# Interface edits in a nanobody designed against Geodia barretti glutaminase

## The starting interface

The starting design is a 113-residue nanobody modelled against glutaminase from Geodia barretti, where it lies across an N-terminal loop and neighbouring helices. All structures and binding effects here are computed rather than measured, and may be mistaken.

Target sequence: MTEPTRFEPVRSPSSPRIGVLALQGSFALHTAVLQRLGIEAVEVRRTPALDGLDGLIIPGGESSTMLKFLLEEDLFEPLRTFHQRGGALYGTCAGTILLARAVQNPAQQSLALLDIEIQRNGYGRQLESHLGATPCPELGEPDLPLVMIRAPIISATGADVHVLAKWRGQPAFVREGRVLATTFHPELTTDTRIHAYFLEVAACIR

Starting nanobody: QVQLQESGGGLVQAGGSLRLSCAASGNIDLYFLMGWYRQAPGKEREFVAAIWLLGSTNYADSVKGRFTISRDNAKNTVYLQMNSLKPEDTAVYYCASGGGKYWGQGTQVTVSS

Numbering is sequential along each chain, not by an antibody scheme. In the binder's CDR1, D29 hydrogen-bonds to target T192, and F32 sits against a hydrophobic patch formed by target L37, I39 and L199. CDR2 lays W52 and L54 along the target helix carrying E200, while framework F47 meets the target loop at S12 and P13. Each step edits the current lead, the best design so far.

## CDR1, CDR2 and the helical face

Step 1 is F32Y+W52F. Binder F32 touches the hydrophobic patch and target S15 and P16, while W52 touches target E200, A203 and I205. Predicted binding is greatly reduced, and the starting design stays. The variant has no reliable placement, so contacts cannot explain the loss.

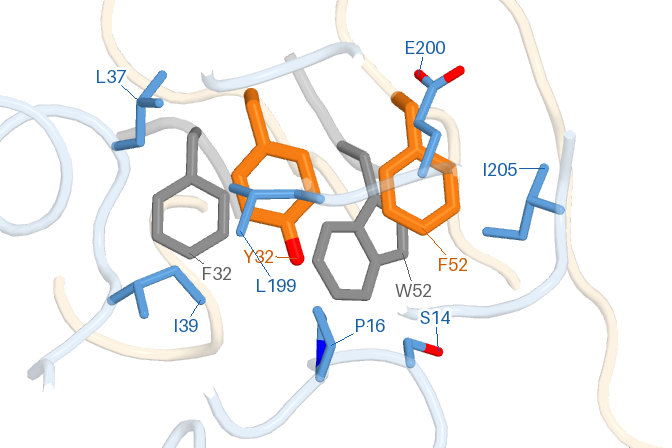
F32Y+W52F near target L37, L199 and E200, with old side chains gray, new ones orange and target residues blue. These views use one predicted model apiece and draw its polar contacts as dashes; the text goes by what most predictions agree on, which may be fewer bonds.

Step 2 is L54F+G99N. Binder L54 rests against target A196, Y197, E200 and R206, and G99 in CDR3 grazes target P13. Predicted binding is greatly improved, and this becomes the current lead. F54 keeps the backbone hydrogen bond to target E200 and trades R206 for L139 and R193, whereas N99 only brushes target S15 and G38. The larger ring probably covers the helical surface better, although neither edit is tested alone.

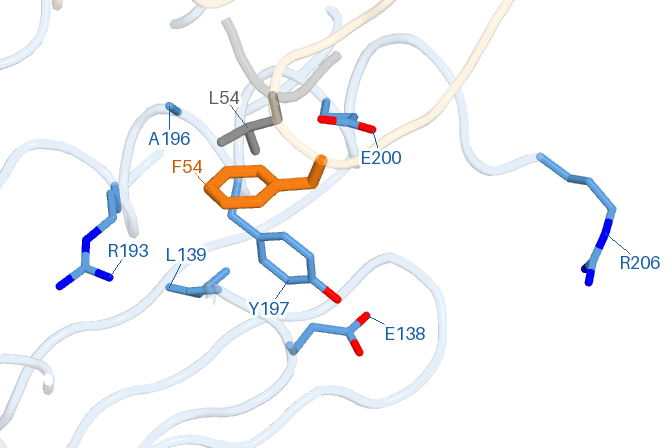
L54F among target L139, R193, A196, Y197 and E200.

Step 3, F54V+K101H, replaces that ring, seated beside target Y197, and a CDR3 lysine with no lasting contact. The variant is expected to be a much weaker binder and is dropped. Its pose is uncertain, but valine is plausibly too short to span the surface that phenylalanine covers.

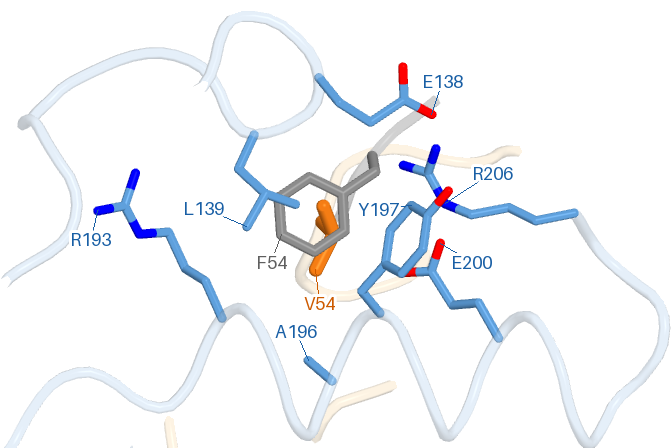
F54V beside target L139, R193 and Y197.

Step 4, A50W+K101H, pairs the same lysine edit with enlargement of binder A50, which touches target P13. Predicted binding is reduced, so the current lead stands. W50 reaches target S12 as well as P13, and H101 makes no stable contact. These contacts do not account for the decline.

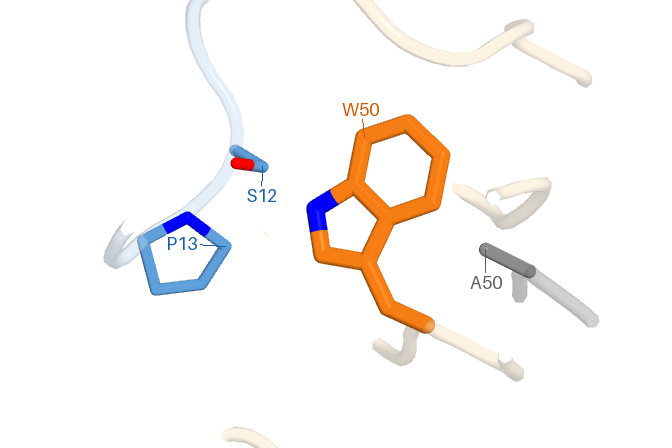
A50W next to target S12 and P13.

Step 5 is F32L+F54V. In the current lead, F32 touches target L37 and L199, and F54 spans the surface between target L139 and E200. Predicted binding is sharply reduced, and neither edit is kept. No dependable pose emerges. The edit shared with step 3 casts suspicion on F54V, leaving the effect of F32L unknown.

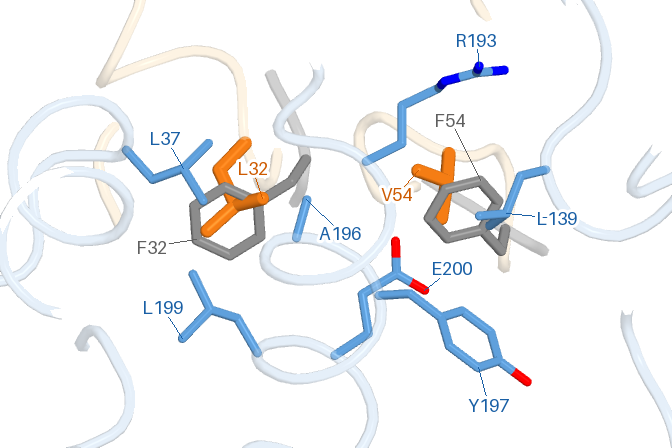
F32L+F54V with target L37, L139, Y197 and L199.

Step 6 applies F32Y+W52F to the current lead, where F32 touches target L37 and L199, and W52 touches target P16, L199, E200, A203 and C204. The variant is expected to be a stronger binder and is carried forward. Y32 adds target I39, and F52 lies against target S14, E200 and A203. Framework R45 also gains contacts with target F7 and E8, while binder S56 loses target C204. The same pair was unfavorable in step 1, so its effect depends on L54F+G99N, perhaps because F54 changes how CDR2 sits.

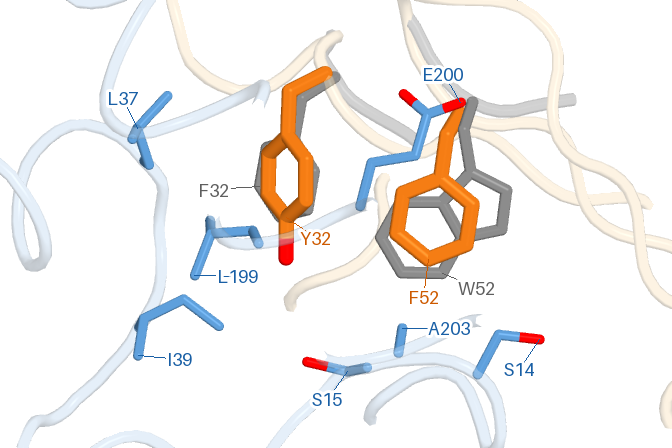
F32Y+W52F amid target S14, L37, I39, E200 and A203.

Step 7, F52W+F54L, restores two starting residues in CDR2. Binder F52 touches target S14, E200 and A203, and the contacts of F54 include target L139 and R193. Predicted binding is reduced, and both phenylalanines stay. The nanobody shifts: W52 reaches target L199 and C204, but L54 lacks the contacts with target L139, R193 and A196. Poorer coverage of the helices is a likely contributor.

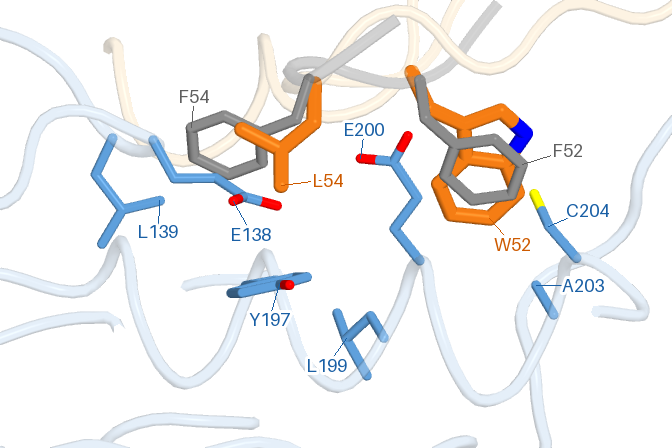
F52W+F54L facing target L139, Y197, E200 and C204.

## The rim and the target's N-terminal loop

Step 8 is D29E+G98K. Binder D29 touches target R36 and hydrogen-bonds to T192, while G98 shares a backbone hydrogen bond with target S12. A much weaker binder is expected, and the edits are discarded. E29 forms a salt bridge with target R36 and K98 meets target G38, but both earlier hydrogen bonds disappear. The new charge pair apparently cannot offset these and other lost contacts.

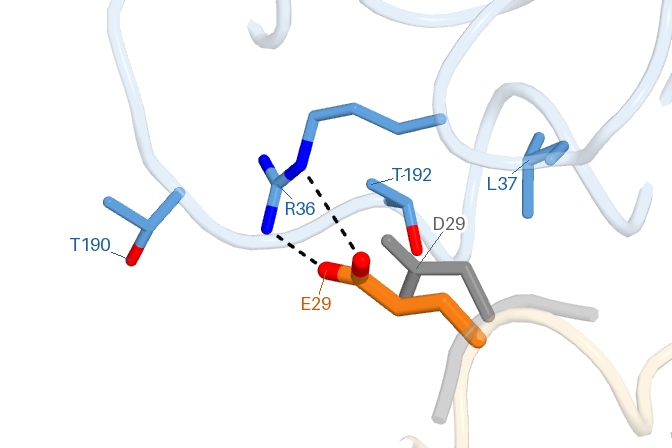
D29E near target R36 and T192.

Step 9, L30P+F52I, alters binder L30, which skims target R36, L37 and G38, and F52, which lies between target S14 and the E200 helix. Predicted binding is greatly reduced, leaving the current lead in place. The variant cannot be positioned reliably. Proline may distort CDR1, or branched isoleucine may fit poorly where a flat ring sat.

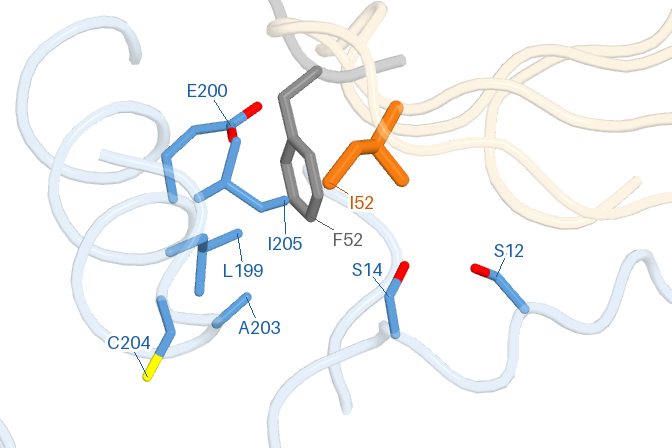
F52I beside target S14, E200 and A203.

Step 10 is L33A+N58K. Binder L33 contacts target S14 and S15, and N58 hydrogen-bonds to target S14. Predicted binding is improved, and both edits join the current lead. K58 hydrogen-bonds to the backbones of target P13 and A203, linking loop and helix, as suits a long side chain tipped with a hydrogen-bond donor. A33 hardly reaches target S14, while binder Y32 and Y37 gain hydrogen bonds to the target's S14 backbone and S12, respectively. Alanine may give the loop room to settle, but the two edits' contributions cannot be separated.

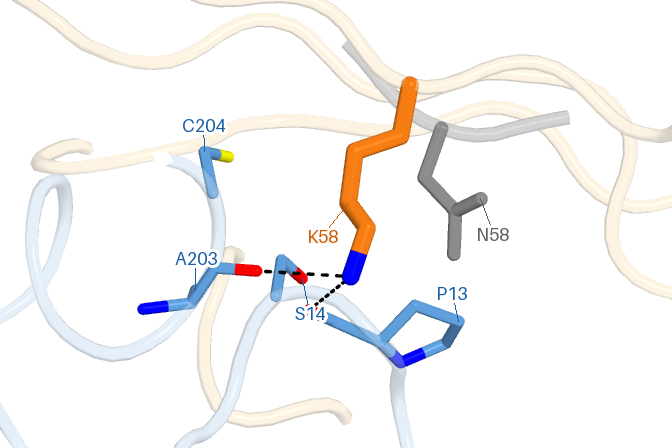
N58K with target P13, S14, A203 and C204.

Step 11 is F52Y+G98E. Binder F52 now touches target S14, E200, A203 and C204, and the G98 backbone hydrogen-bonds to target S14. The variant is expected to bind far more weakly and is set aside. Y52 hydrogen-bonds to the backbone of target S14, and E98 to target S12 and S14, but the pose moves and binder D29 loses target T192 and L37. Satisfying the new polar groups may pull CDR1 away from its site.

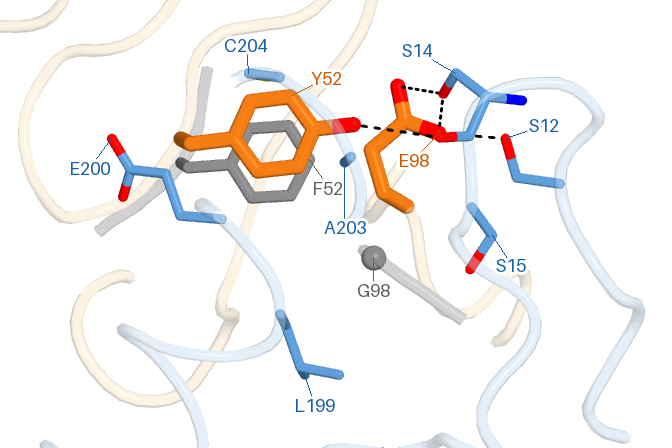
F52Y+G98E around target S12, S14 and E200.

## The hydrophobic patch and the surroundings of target E200

Step 12 is Y32M+G55L. Binder Y32 touches target L37 and L199 and hydrogen-bonds to the S14 backbone, while the backbone of binder G55 bonds to target E200. Predicted binding is greatly reduced, and the current lead is retained. M32 finds no lasting contact, L55 only grazes target E200, and binder D29 again loses target T192. Flexible methionine probably cannot replace the ring, and leucine may disturb a turn that suits glycine.

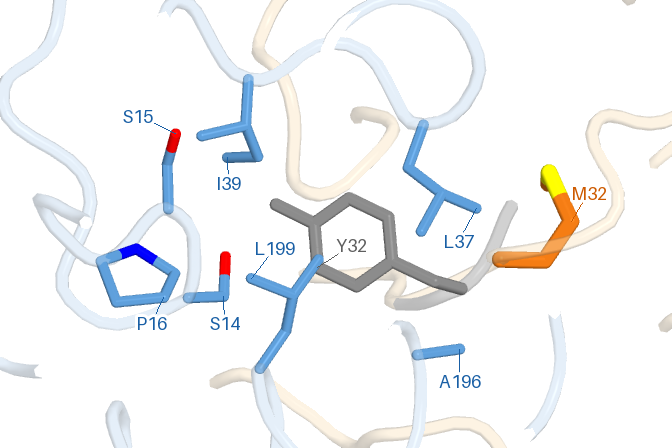
Y32M near target S14, L37, I39 and L199.

Step 13, Y32I+L53E, replaces the same tyrosine between target S14 and L37, along with binder L53, which lightly touches target E200. A far weaker binder is expected, and neither edit is adopted. No trustworthy pose is available, but loss of the ring and repulsion between binder E53 and target E200 are both plausible causes.

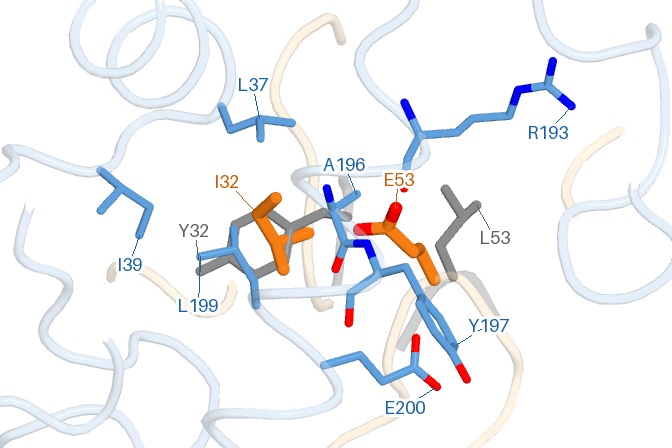
Y32I+L53E laid onto the earlier design's pose, near target L37, L199 and E200.

Step 14, F52L+F54L, exchanges the CDR2 rings that flank target E200, one reaching target S14 and the other L139. Predicted binding is strongly reduced, so the rings remain. The binding mode is unresolved. Because leucine is also hydrophobic, the result suggests that size and shape matter at one or both positions.

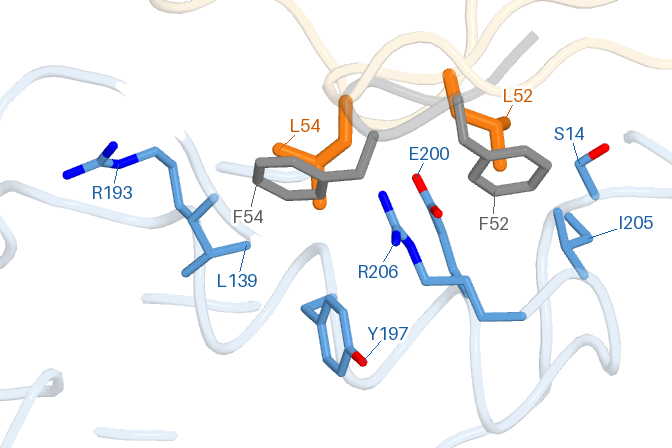
F52L+F54L with target S14, L139, Y197 and E200.

Step 15 is L30A+K58Y. Binder L30 has only glancing contact around target L37, whereas K58 bonds to the backbones of target P13 and A203. The variant is expected to be a much weaker binder and is not kept. Its placement is uncertain. Tyrosine probably cannot reproduce the lysine bridge, though L30 could also help shape CDR1.

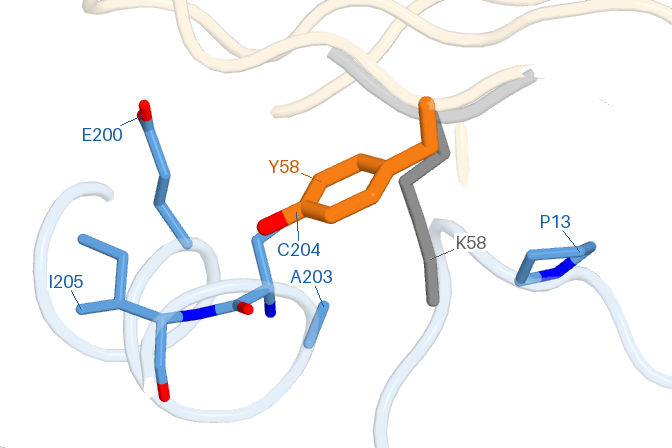
K58Y laid onto the earlier design's pose, beside target P13, A203 and C204.

Step 16 is Y32F+S56R. Binder Y32 hydrogen-bonds to the backbone of target S14, and S56 bonds to target E200 and touches C204. Predicted binding is reduced, and the current lead holds. F32 covers the hydrophobic patch but lacks the bond to target S14. R56 forms salt bridges with target E138 and E200 yet approaches target R175, and binder G55 loses its bond to E200. Lost hydrogen bonds and like-charge repulsion may outweigh the salt bridges.

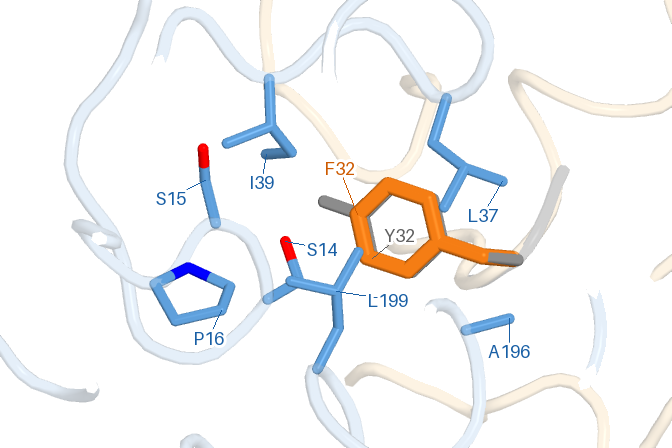
Y32F among target S14, L37, I39 and L199.

## The interface as a whole

The best design comes from step 10 and carries F32Y+L33A+W52F+L54F+N58K+G99N. Its predicted binding is greatly improved over the start, and its interface is modelled with confidence.

Final nanobody: QVQLQESGGGLVQAGGSLRLSCAASGNIDLYYAMGWYRQAPGKEREFVAAIFLFGSTKYADSVKGRFTISRDNAKNTVYLQMNSLKPEDTAVYYCASGNGKYWGQGTQVTVSS

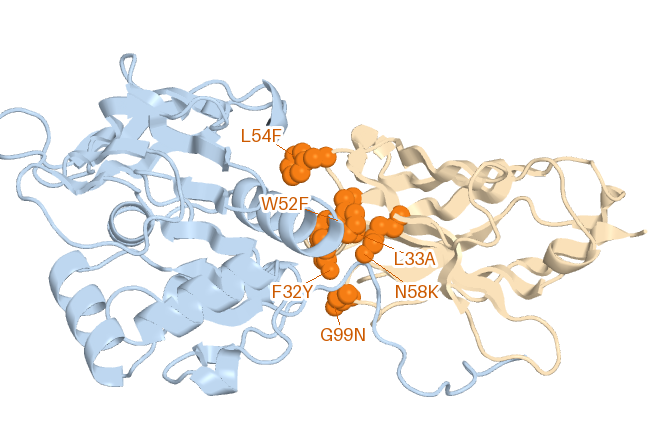
The final complex, with the target pale blue, the binder pale orange and side chains that differ from the start as orange spheres.

The predictions favor three aromatic binder residues, although paired edits leave individual roles inferred. F54 covers the target helices around L139 and Y197, F52 fits between target S14 and A203, and Y32 joins the hydrophobic patch to the target's S14 backbone. The Y32 and F52 pair is favored only once F54 and N99 are present.

Around these rings, the models favor hydrogen bonds: binder K58 bridging target P13 and A203, D29 holding target T192, and G55 and S56 holding target E200, with small residues at binder positions 33 and 98. They argue against aliphatic replacements for the rings, added bulk at binder positions 50 and 55, and new salt bridges gained at the expense of existing hydrogen bonds.